Reshaping a minibinder for an iron-molybdenum cofactor biosynthesis domain

The surface covered by the binder was a hydrophobic stretch along one helix of the target, with a loop leading into it and a polar rim of asparagine, threonine and arginine nearby. It belonged to a dinitrogenase iron-molybdenum cofactor biosynthesis domain-containing protein from a Chloroflexota bacterium. All structures and binding outcomes here were computed, and none was measured.

The target sequence: MNSRLRKMRIVFGSNDGENIVPDHMGTAEHFYIFDLFEDGSSLLVEKRGNTSPEEEEGVHGDVKKLAVAINIFEDCDVVLGRRGSPNFVRMRDNTGFQPVVTRVASFDGAMSGLARSFDEIFALVERRKRGERPSDIPIVGRGG

The starting binder, a helical design of 64 residues: SERKEFAKAIEKFLKRLGKYNPKEKKKYDELIKEIKEVGNSDDEESEKKFKKIVKKVLKLIKFL

Predicted complex (target, then binder):
């Protein structure tokens, strides 16, 4: 992987690591974080748990969950989901994230779609980093 | 302490949310006030309050 290429950091929720959850990202067992590079290559950066306090006893679970959420909020560029929901509109209007909708469930298909639209989405991400709040919510992954 | 550092991170985060969601800014400002109080104390009562604030903030960010 050539770190000098332009890249976007993508987060999505998944229960199996292969398919993006159909509902709100907050229902996913894990968050997956990838770097997508302008040449179409990608790299898994991190798989973060979003699950059960039972795995992290008591109060420590809530603290860790919030720390993960804050880091996602500040660390990631794009939130990838399967449906344009009211939560995506709130995210668009209230955060620095660029929401993107995929019409295909598979991670591979969605990332291919993102790669084909890299320049368009990267431009939106850069506008958000400059403090703009574009209203666009791109749709990728035109399956069949 | 770690609580004090994390309390500052939460405060910064809530200030950002208030910029993006003015209708809820009053609620966020109240939470910021609460988190500042517990960040300046290290007793057991403050730790319980801190954990309750963490749960409140988690509910606010359910859009993630």
């Amino acid at each position: 992987m050539n770190s000098r290429l332009r890249k976007m950091r993508i987060v999505f929720g998944s229960n199996d690591g292969e398919n993006i959850v159909p509902d709100h990202m907050g229902t996913a067992e894990h968050f997956y974080i990838f770097d997508l590079f302008e040449d179409g290559s990608s790299l898994l950066v991190e798989k973060r748990g979003n699950t059960s306090p039972e795995e992290e006893e008591g109060v420590h679970g809530d603290v860790k969950k919030l720390a993960v959420a804050i880091n996602i909020f500040e660390d990631c560029d794009v939130v990838l989901g399967r449906r344009g929901s009211p939560n995506f509109v709130r995210m668009r209007d209230n955060t620095g994230f660029q929401p993107v909708v995929t019409r295909v469930a598979s991670f591979d298909g969605a990332m291919s779609g993102l790669a084909r639209s890299f320049d368009e989405i990267f431009a939106l991400v850069e506008r958000r980093k400059r403090g703009e709040r574009p209203s666009d919510i791109p749709i990728v992954g035109r399956g069949g | 302490s770690e609580r004090k550092e994390f309390a500052k991170a939460i405060e910064k985060f809530l200030k950002r949310l208030g910029k993006y969601n003015p209708k809820e800014k009053k609620k966020y400002d109240e939470l910021i006030k609460e988190i500042k109080e517990v960040g300046n104390s290290d007793d057991e009562e403050s730790e319980k309050k801190f954990k309750k604030i963490v749960k409140k903030v988690l509910k606010l960010i359910k859009f993630l």

The binder's first and third helices lay against target Val63, Leu66, Ile70 and their neighbors, while its Tyr20, Asn21 and C-terminal tail reached the rim. In each round, a script made substitutions in the best binder so far, called the template.

Round 1 tried Val54Ala in the third helix, where the valine rested against target Asp62, Val63 and Leu66. The variant ranked worse, and the model could not place it reliably. The smaller side chain may have removed packing that this template needed.

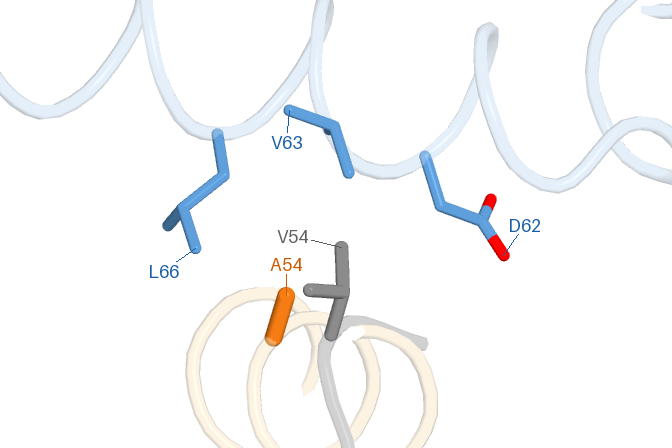
Val54Ala beside target Asp62, Val63 and Leu66, with the old side chain gray, the new one orange and target residues blue. These views use one predicted model apiece and draw its polar contacts as dashes; the text counts only contacts that most of the models share.

Round 2 made Leu58Asp one turn along, replacing a leucine that lay on target Asp62, Lys65 and Leu66. This was expected to reduce affinity. No dependable complex emerged, plausibly because a carboxylate covered target Leu66 poorly and was repelled by target Asp62.

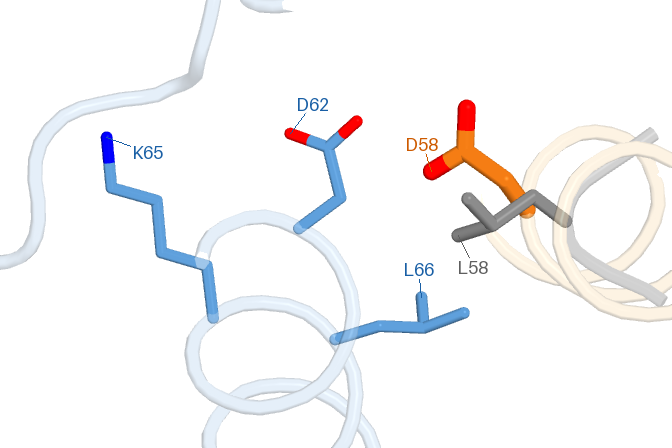
Leu58Asp with target Asp62, Lys65 and Leu66.

Round 3 combined Phe13Val + Tyr20Leu + Val57Tyr. In the first helix, Phe13 had touched target Ile70 and Phe73, and Tyr20 target Asn94, Thr95 and Arg133; in the third, Val57 had met target Leu66. The combination was predicted to bind worse, and its placement was uncertain. Losing two rings or crowding in another could each have been responsible.

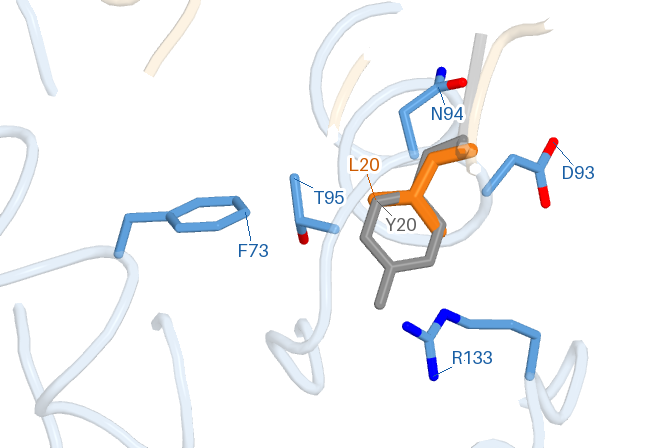
Tyr20Leu, with the variant laid onto the earlier design's pose, near target Asn94, Thr95 and Arg133.

Round 4 brought Tyr20Phe + Lys62Gly, changing that same rim tyrosine and a tail lysine that only grazed target His24. The pair ranked better and became the template. Phe20 lay against target Thr95 and Gly96, and the Gly62 backbone hydrogen-bonded to target Asn87. Binder Leu17, Asn21 and Tyr28 also gained rim contacts, though Phe6 left target Ile70. Dropping the hydroxyl may have let the ring resettle, and glycine may have freed the tail, but their effects were not separated.

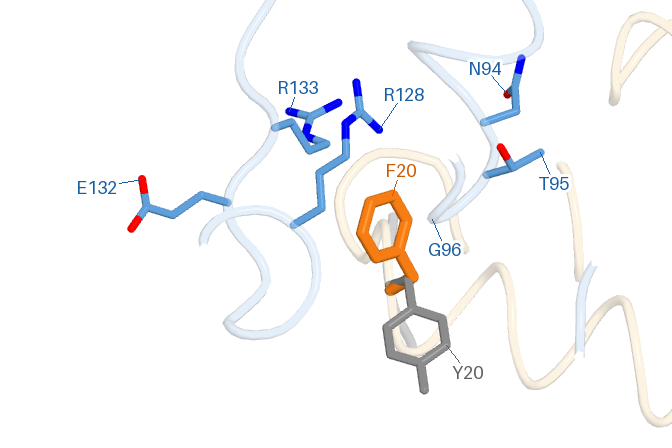
Tyr20Phe, with the old binder laid onto the new pose, near target Asn94, Thr95, Gly96 and Arg133.

Round 5 tested Lys51Asp + Val57Ile in the third helix, where the lysine touched target Val59 and the valine target Leu66. These were expected to enhance affinity, and both were carried forward. Each new residue kept the same partner, while binder Lys55 loosened from target Asp62, so the contacts explained little. Isoleucine may simply have covered the target leucine more fully.

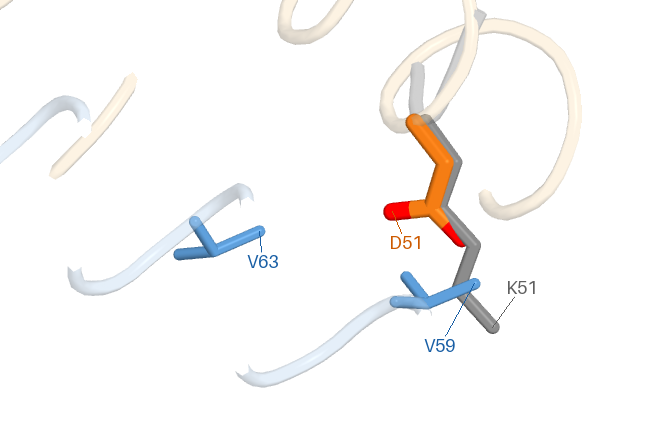
Lys51Asp with target Val59 and Val63.

Round 6 introduced Phe20Trp + Asp51Asn + Lys59Tyr. Phe20 had touched target Gly96 and bonded through its backbone to target Arg133, Asp51 had met target Val59, and the Lys59 backbone had bonded to target Arg90. The ranking was about the same, so the template stayed. Tryptophan spread across the rim to target Arg128, asparagine kept its neighbor, and tyrosine added packing and a hydrogen bond with target Arg90. The added contacts were either worth little or offset by a cost elsewhere.

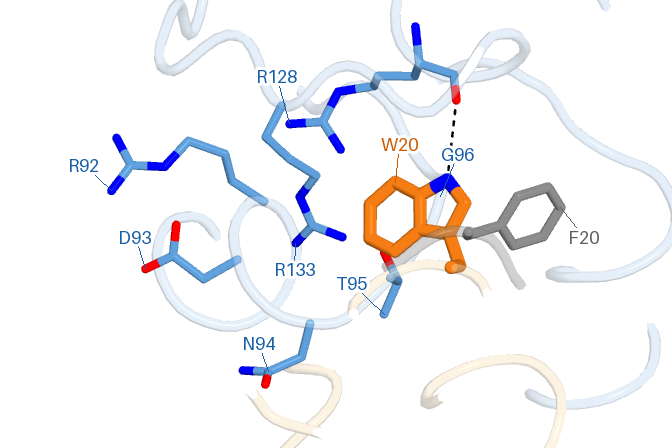
Phe20Trp with target Asn94, Thr95, Gly96, Arg128 and Arg133.

Round 7 paired Asp51Leu + Ile61Tyr. The aspartate sat on target Val59, and the isoleucine, at the end of the third helix, on target Phe73 and Thr95. By the model, this variant was far less likely to bind, and it had no trustworthy pose. Tyrosine may have been too bulky for the isoleucine's place, although losing the aspartate could also have mattered.

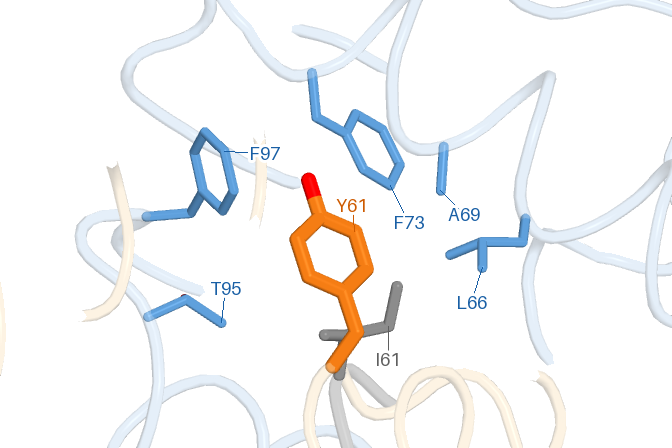
Ile61Tyr with target Leu66, Ala69, Phe73, Thr95 and Phe97.

Round 8 made Phe13Ala + Phe20Met, replacing first-helix rings that lay on target Ile70 and Phe73 and on target Gly96, respectively. The design ranked worse. Ala13 reached only target Ile70, Met20 moved to target Glu74, and binder Asn21 lost rim contacts while the start of the helix met target His60. The helix appeared to have shifted without its rings.

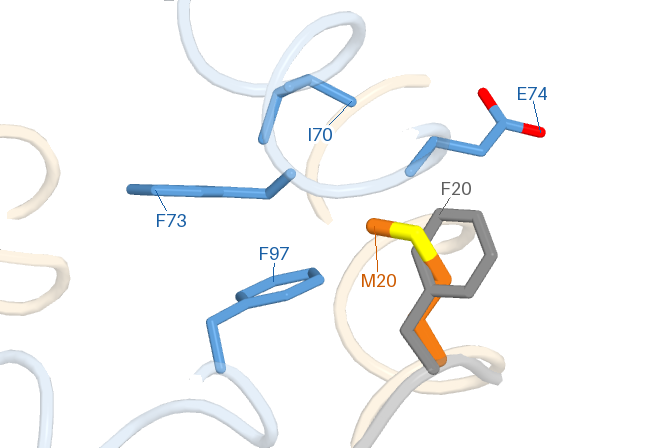
Phe20Met, with the old binder laid onto the new pose, near target Ile70, Phe73, Glu74 and Phe97.

Round 9 tried Lys55Met, at a third-helix residue that just brushed target Asp62. Predicted binding was essentially unchanged, and the substitution was not kept. Methionine stayed equally peripheral, which probably explained the indifference, although the binder's tail traded a bond to target Asn87 for bonds to target His24 and Gly26.

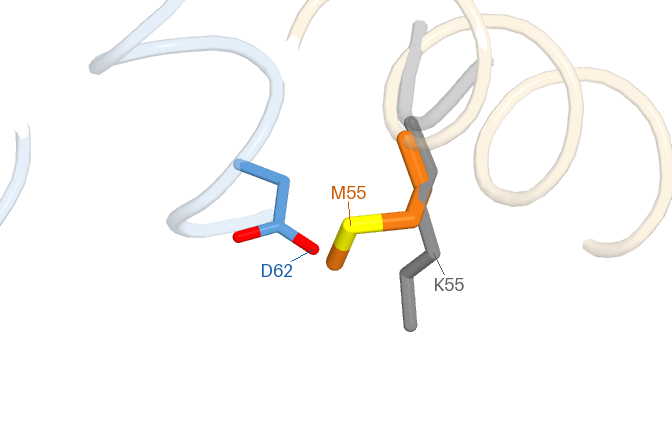
Lys55Met beside target Asp62.

Round 10 turned to the second helix with Lys23Asp, where the lysine had no lasting contact with the target. The variant was predicted to bind better and became the template. Asp23 formed a salt bridge with target Arg133, and Phe20 gained packing on target Asn94, though backbone-mediated bonds at the rim were lost. Replacing a positive charge near an arginine with a negative one was the likely benefit.

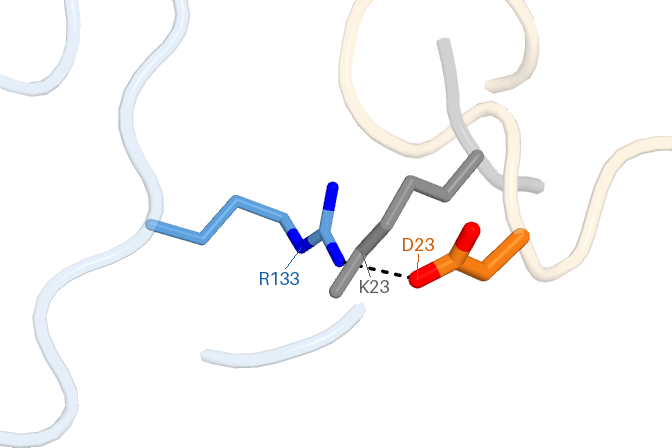
Lys23Asp beside target Arg133.

Round 11 combined Leu60Trp + Gly62Thr where the third helix ran into the tail. Leu60 had leaned on target Asn94 and bonded to it through the backbone, as the Gly62 backbone had to target Asn87. The pair was expected to hurt badly, and the model found no convincing complex. Threonine may have blocked a backbone shape open to glycine, or tryptophan may have crowded the rim.

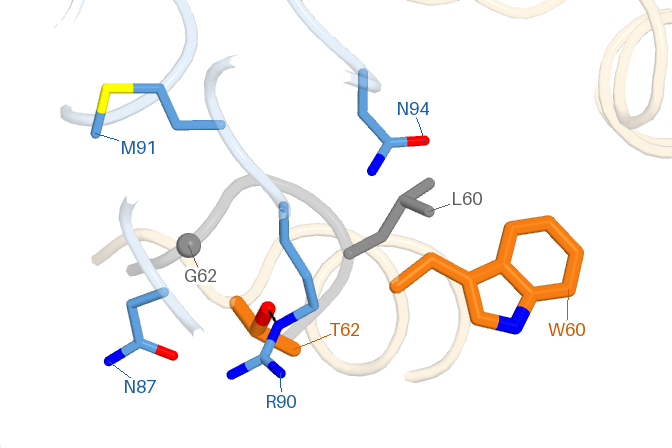
Leu60Trp + Gly62Thr with target Asn87, Arg90, Met91 and Asn94.

Round 12 made Leu60Gln alone, at the same leucine beside target Asn94. It ranked about level with the template, which was retained. Glutamine preserved the leucine's contacts and added a hydrogen bond to that asparagine, but binder Lys27 and Tyr28 lost theirs. The target residue seemed merely to have exchanged partners.

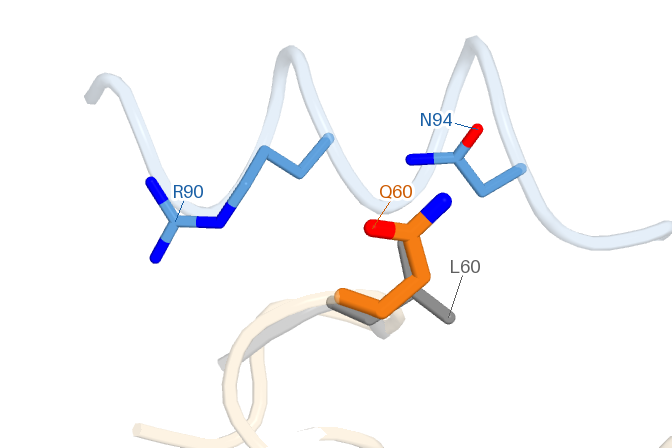
Leu60Gln with target Arg90 and Asn94.

Round 13 tested Phe6Asn + Asn21Asp. Phe6, in the first helix, had covered target Val63, Leu66, Ala67 and Ile70, while Asn21, in the following loop, had bonded to target Arg133 and the backbone of target Asp93. A large drop in affinity was expected. Asn6 scarcely reached target Val63, and Asp21 made a salt bridge with target Arg133 but lost the backbone bond, presumably because aspartate lacks a side-chain donor. Uncovering the hydrophobic patch may have outweighed any gain from charge.

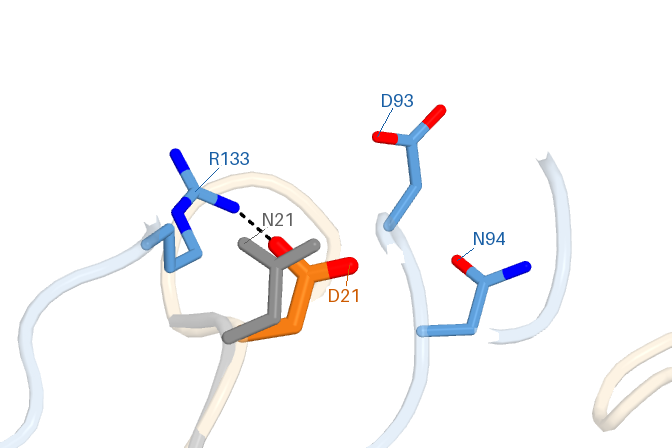
Asn21Asp with target Asp93, Asn94 and Arg133.

Round 14 brought Ile61Tyr + Phe63Ile. Ile61 had touched target Thr95, and Phe63, in the tail, had nestled among target Met25, Phe31, Ala69 and Met91. The result ranked far worse and could not be placed with confidence. Tyr61 had now appeared in two steep declines, which made it suspect, but never alone, and isoleucine may also have filled the ring's hydrophobic pocket poorly.

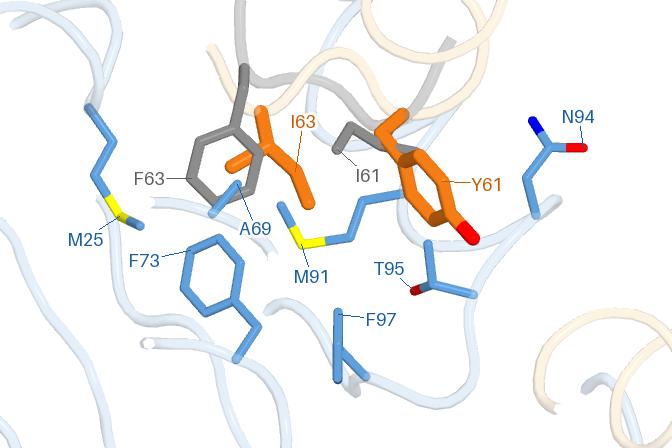
Ile61Tyr + Phe63Ile with target Met25, Ala69, Phe73, Met91 and Thr95.

Round 15 paired Leu17Lys + Glu47Asp. The first-helix leucine had rested on target Thr95, and the third-helix glutamate had skimmed target His60. Binding was predicted to be far worse. Lys17 turned to target Glu74, bonding to its backbone, and Asp47 had no stable partner. Binder Phe13 lost target Phe73, and Phe20 lost target Asn94 and Thr95, suggesting that a charge among these hydrophobic side chains had displaced its neighbors.

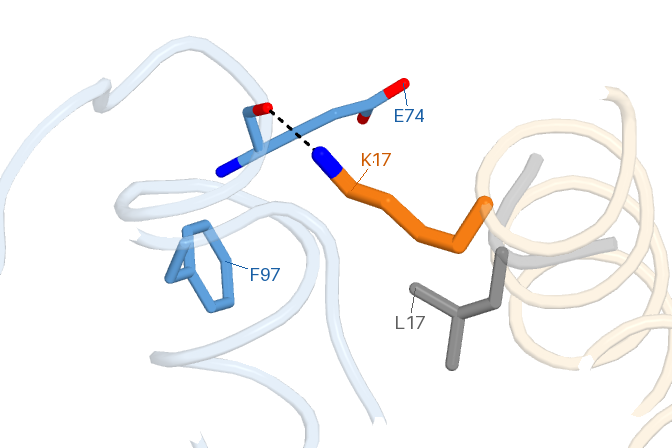
Leu17Lys, with the old binder laid onto the new pose, near target Glu74 and Phe97.

Round 16 tried Lys27Leu in the second helix, where the lysine hydrogen-bonded to target Asn94. The model judged this variant less likely to bind. Leucine made no persistent contact, and binder Phe20 slipped from target Arg128. The missing polar partner for the rim was a plausible cause.

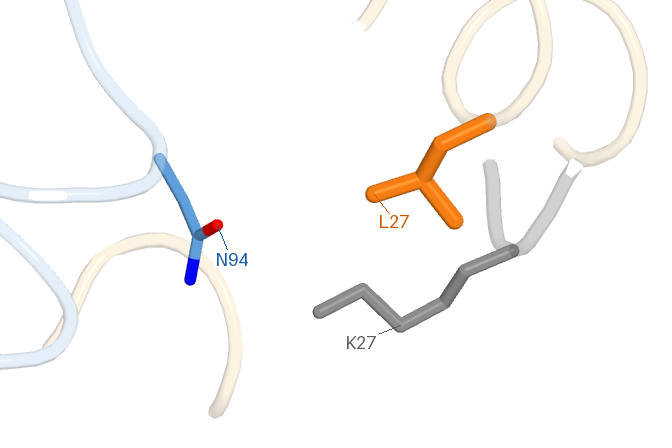
Lys27Leu beside target Asn94.

Round 17 made Asp23Leu, at the aspartate paired with target Arg133. It was expected to hurt. Leucine hardly met the arginine, binder Lys27 lost its bond to target Asn94, and Phe63 shifted from target Met91 toward target Lys65. Since both lysine and leucine ranked below aspartate, the negative charge itself probably mattered, beyond the removal of a positive one.

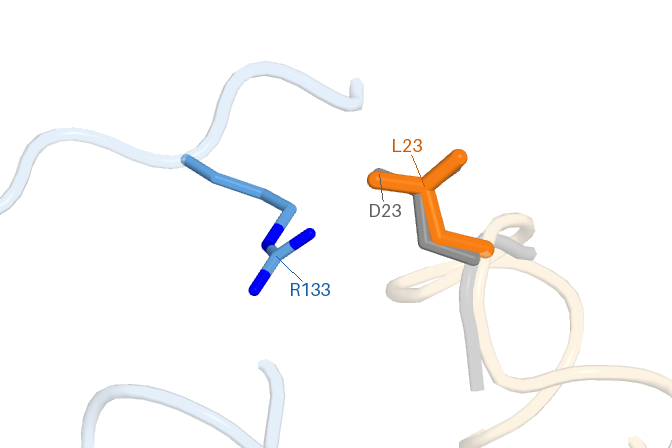
Asp23Leu beside target Arg133.

Round 18 combined Phe6Met + Glu24Met + Val54Ala. Phe6 had covered target Val63, Leu66, Ala67 and Ile70, Glu24 in the second helix had lacked a regular partner, and Val54 had touched target Asp62, Val63 and Leu66. The trio ranked better and was adopted. Met6 lay on target Val63 and Ala67, Met24 grazed target Asn94, and Ala54 kept all the valine's partners. Binder Phe50 gained target Val63, and Asp51 gained target His60 and a bond to the backbone of target Gly61, although some contacts with target Met91 and Asn94 were lost, including the Lys27 bond. Smaller side chains may have let the third helix settle closer. Val54Ala alone had ranked worse in the starting design, so either its effect depended on its surroundings or its companions outweighed it.

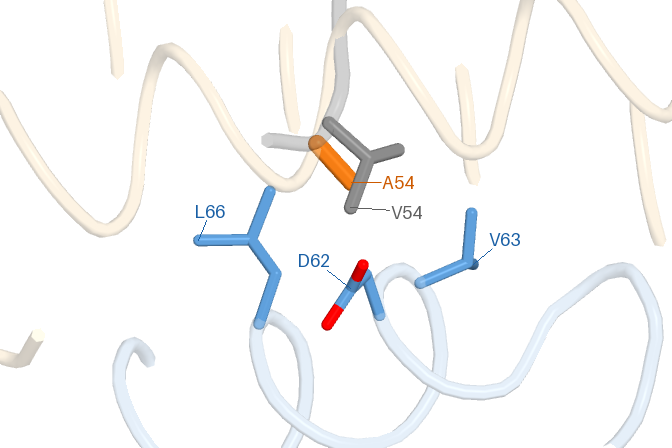
Val54Ala with target Asp62, Val63 and Leu66.

That design was the best overall, ranking far better than the start, with a confidently predicted interface. It carried Phe6Met + Tyr20Phe + Lys23Asp + Glu24Met + Lys51Asp + Val54Ala + Val57Ile + Lys62Gly.

Its sequence: SERKEMAKAIEKFLKRLGKFNPDMKKKYDELIKEIKEVGNSDDEESEKKFDKIAKKILKLIGFL

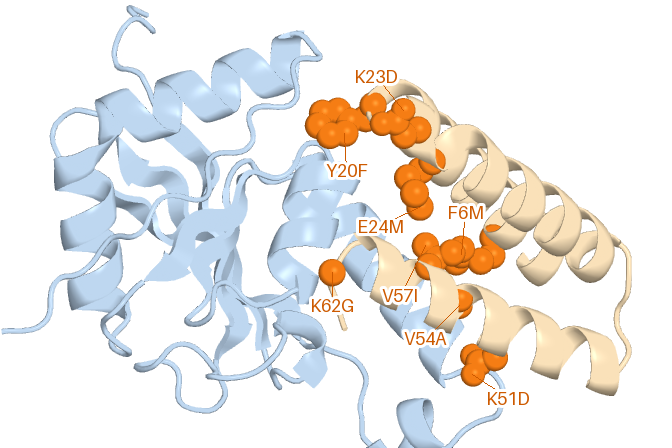
The whole final complex, with the target pale blue, the binder pale orange and side chains that differ from the start as orange spheres.

The predictions favored a binder with a hydrophobic face over target Val63, Leu66, Ile70 and Phe73, supplied by Met6, Ile10, Phe13, Ala54, Ile57, Leu58 and Ile61. Binder Leu17 and Phe20 extended that face onto target Thr95, and a tail with Gly62 set Phe63 against target Met25, Phe31 and Ala69. At the edges, they favored matched polar groups: Asp23 facing target Arg133, the best isolated gain; Asn21 bonding to the backbone of target Asp93; and Asp51 accepting bonds from the backbone of target Gly61 through Val63, despite the nearby negative charge of target Asp62.

They disfavored charged or polar replacements at binder positions 6, 17 and 58, small side chains at 13, tyrosine at 61, and the loss of Gly62 or Phe63, although of these only the substitution at 58 was tested alone. Leucine in place of the polar residues at 23 or 27 also ranked worse, while extra contacts from positions 20, 59 and 60 brought no predicted gain.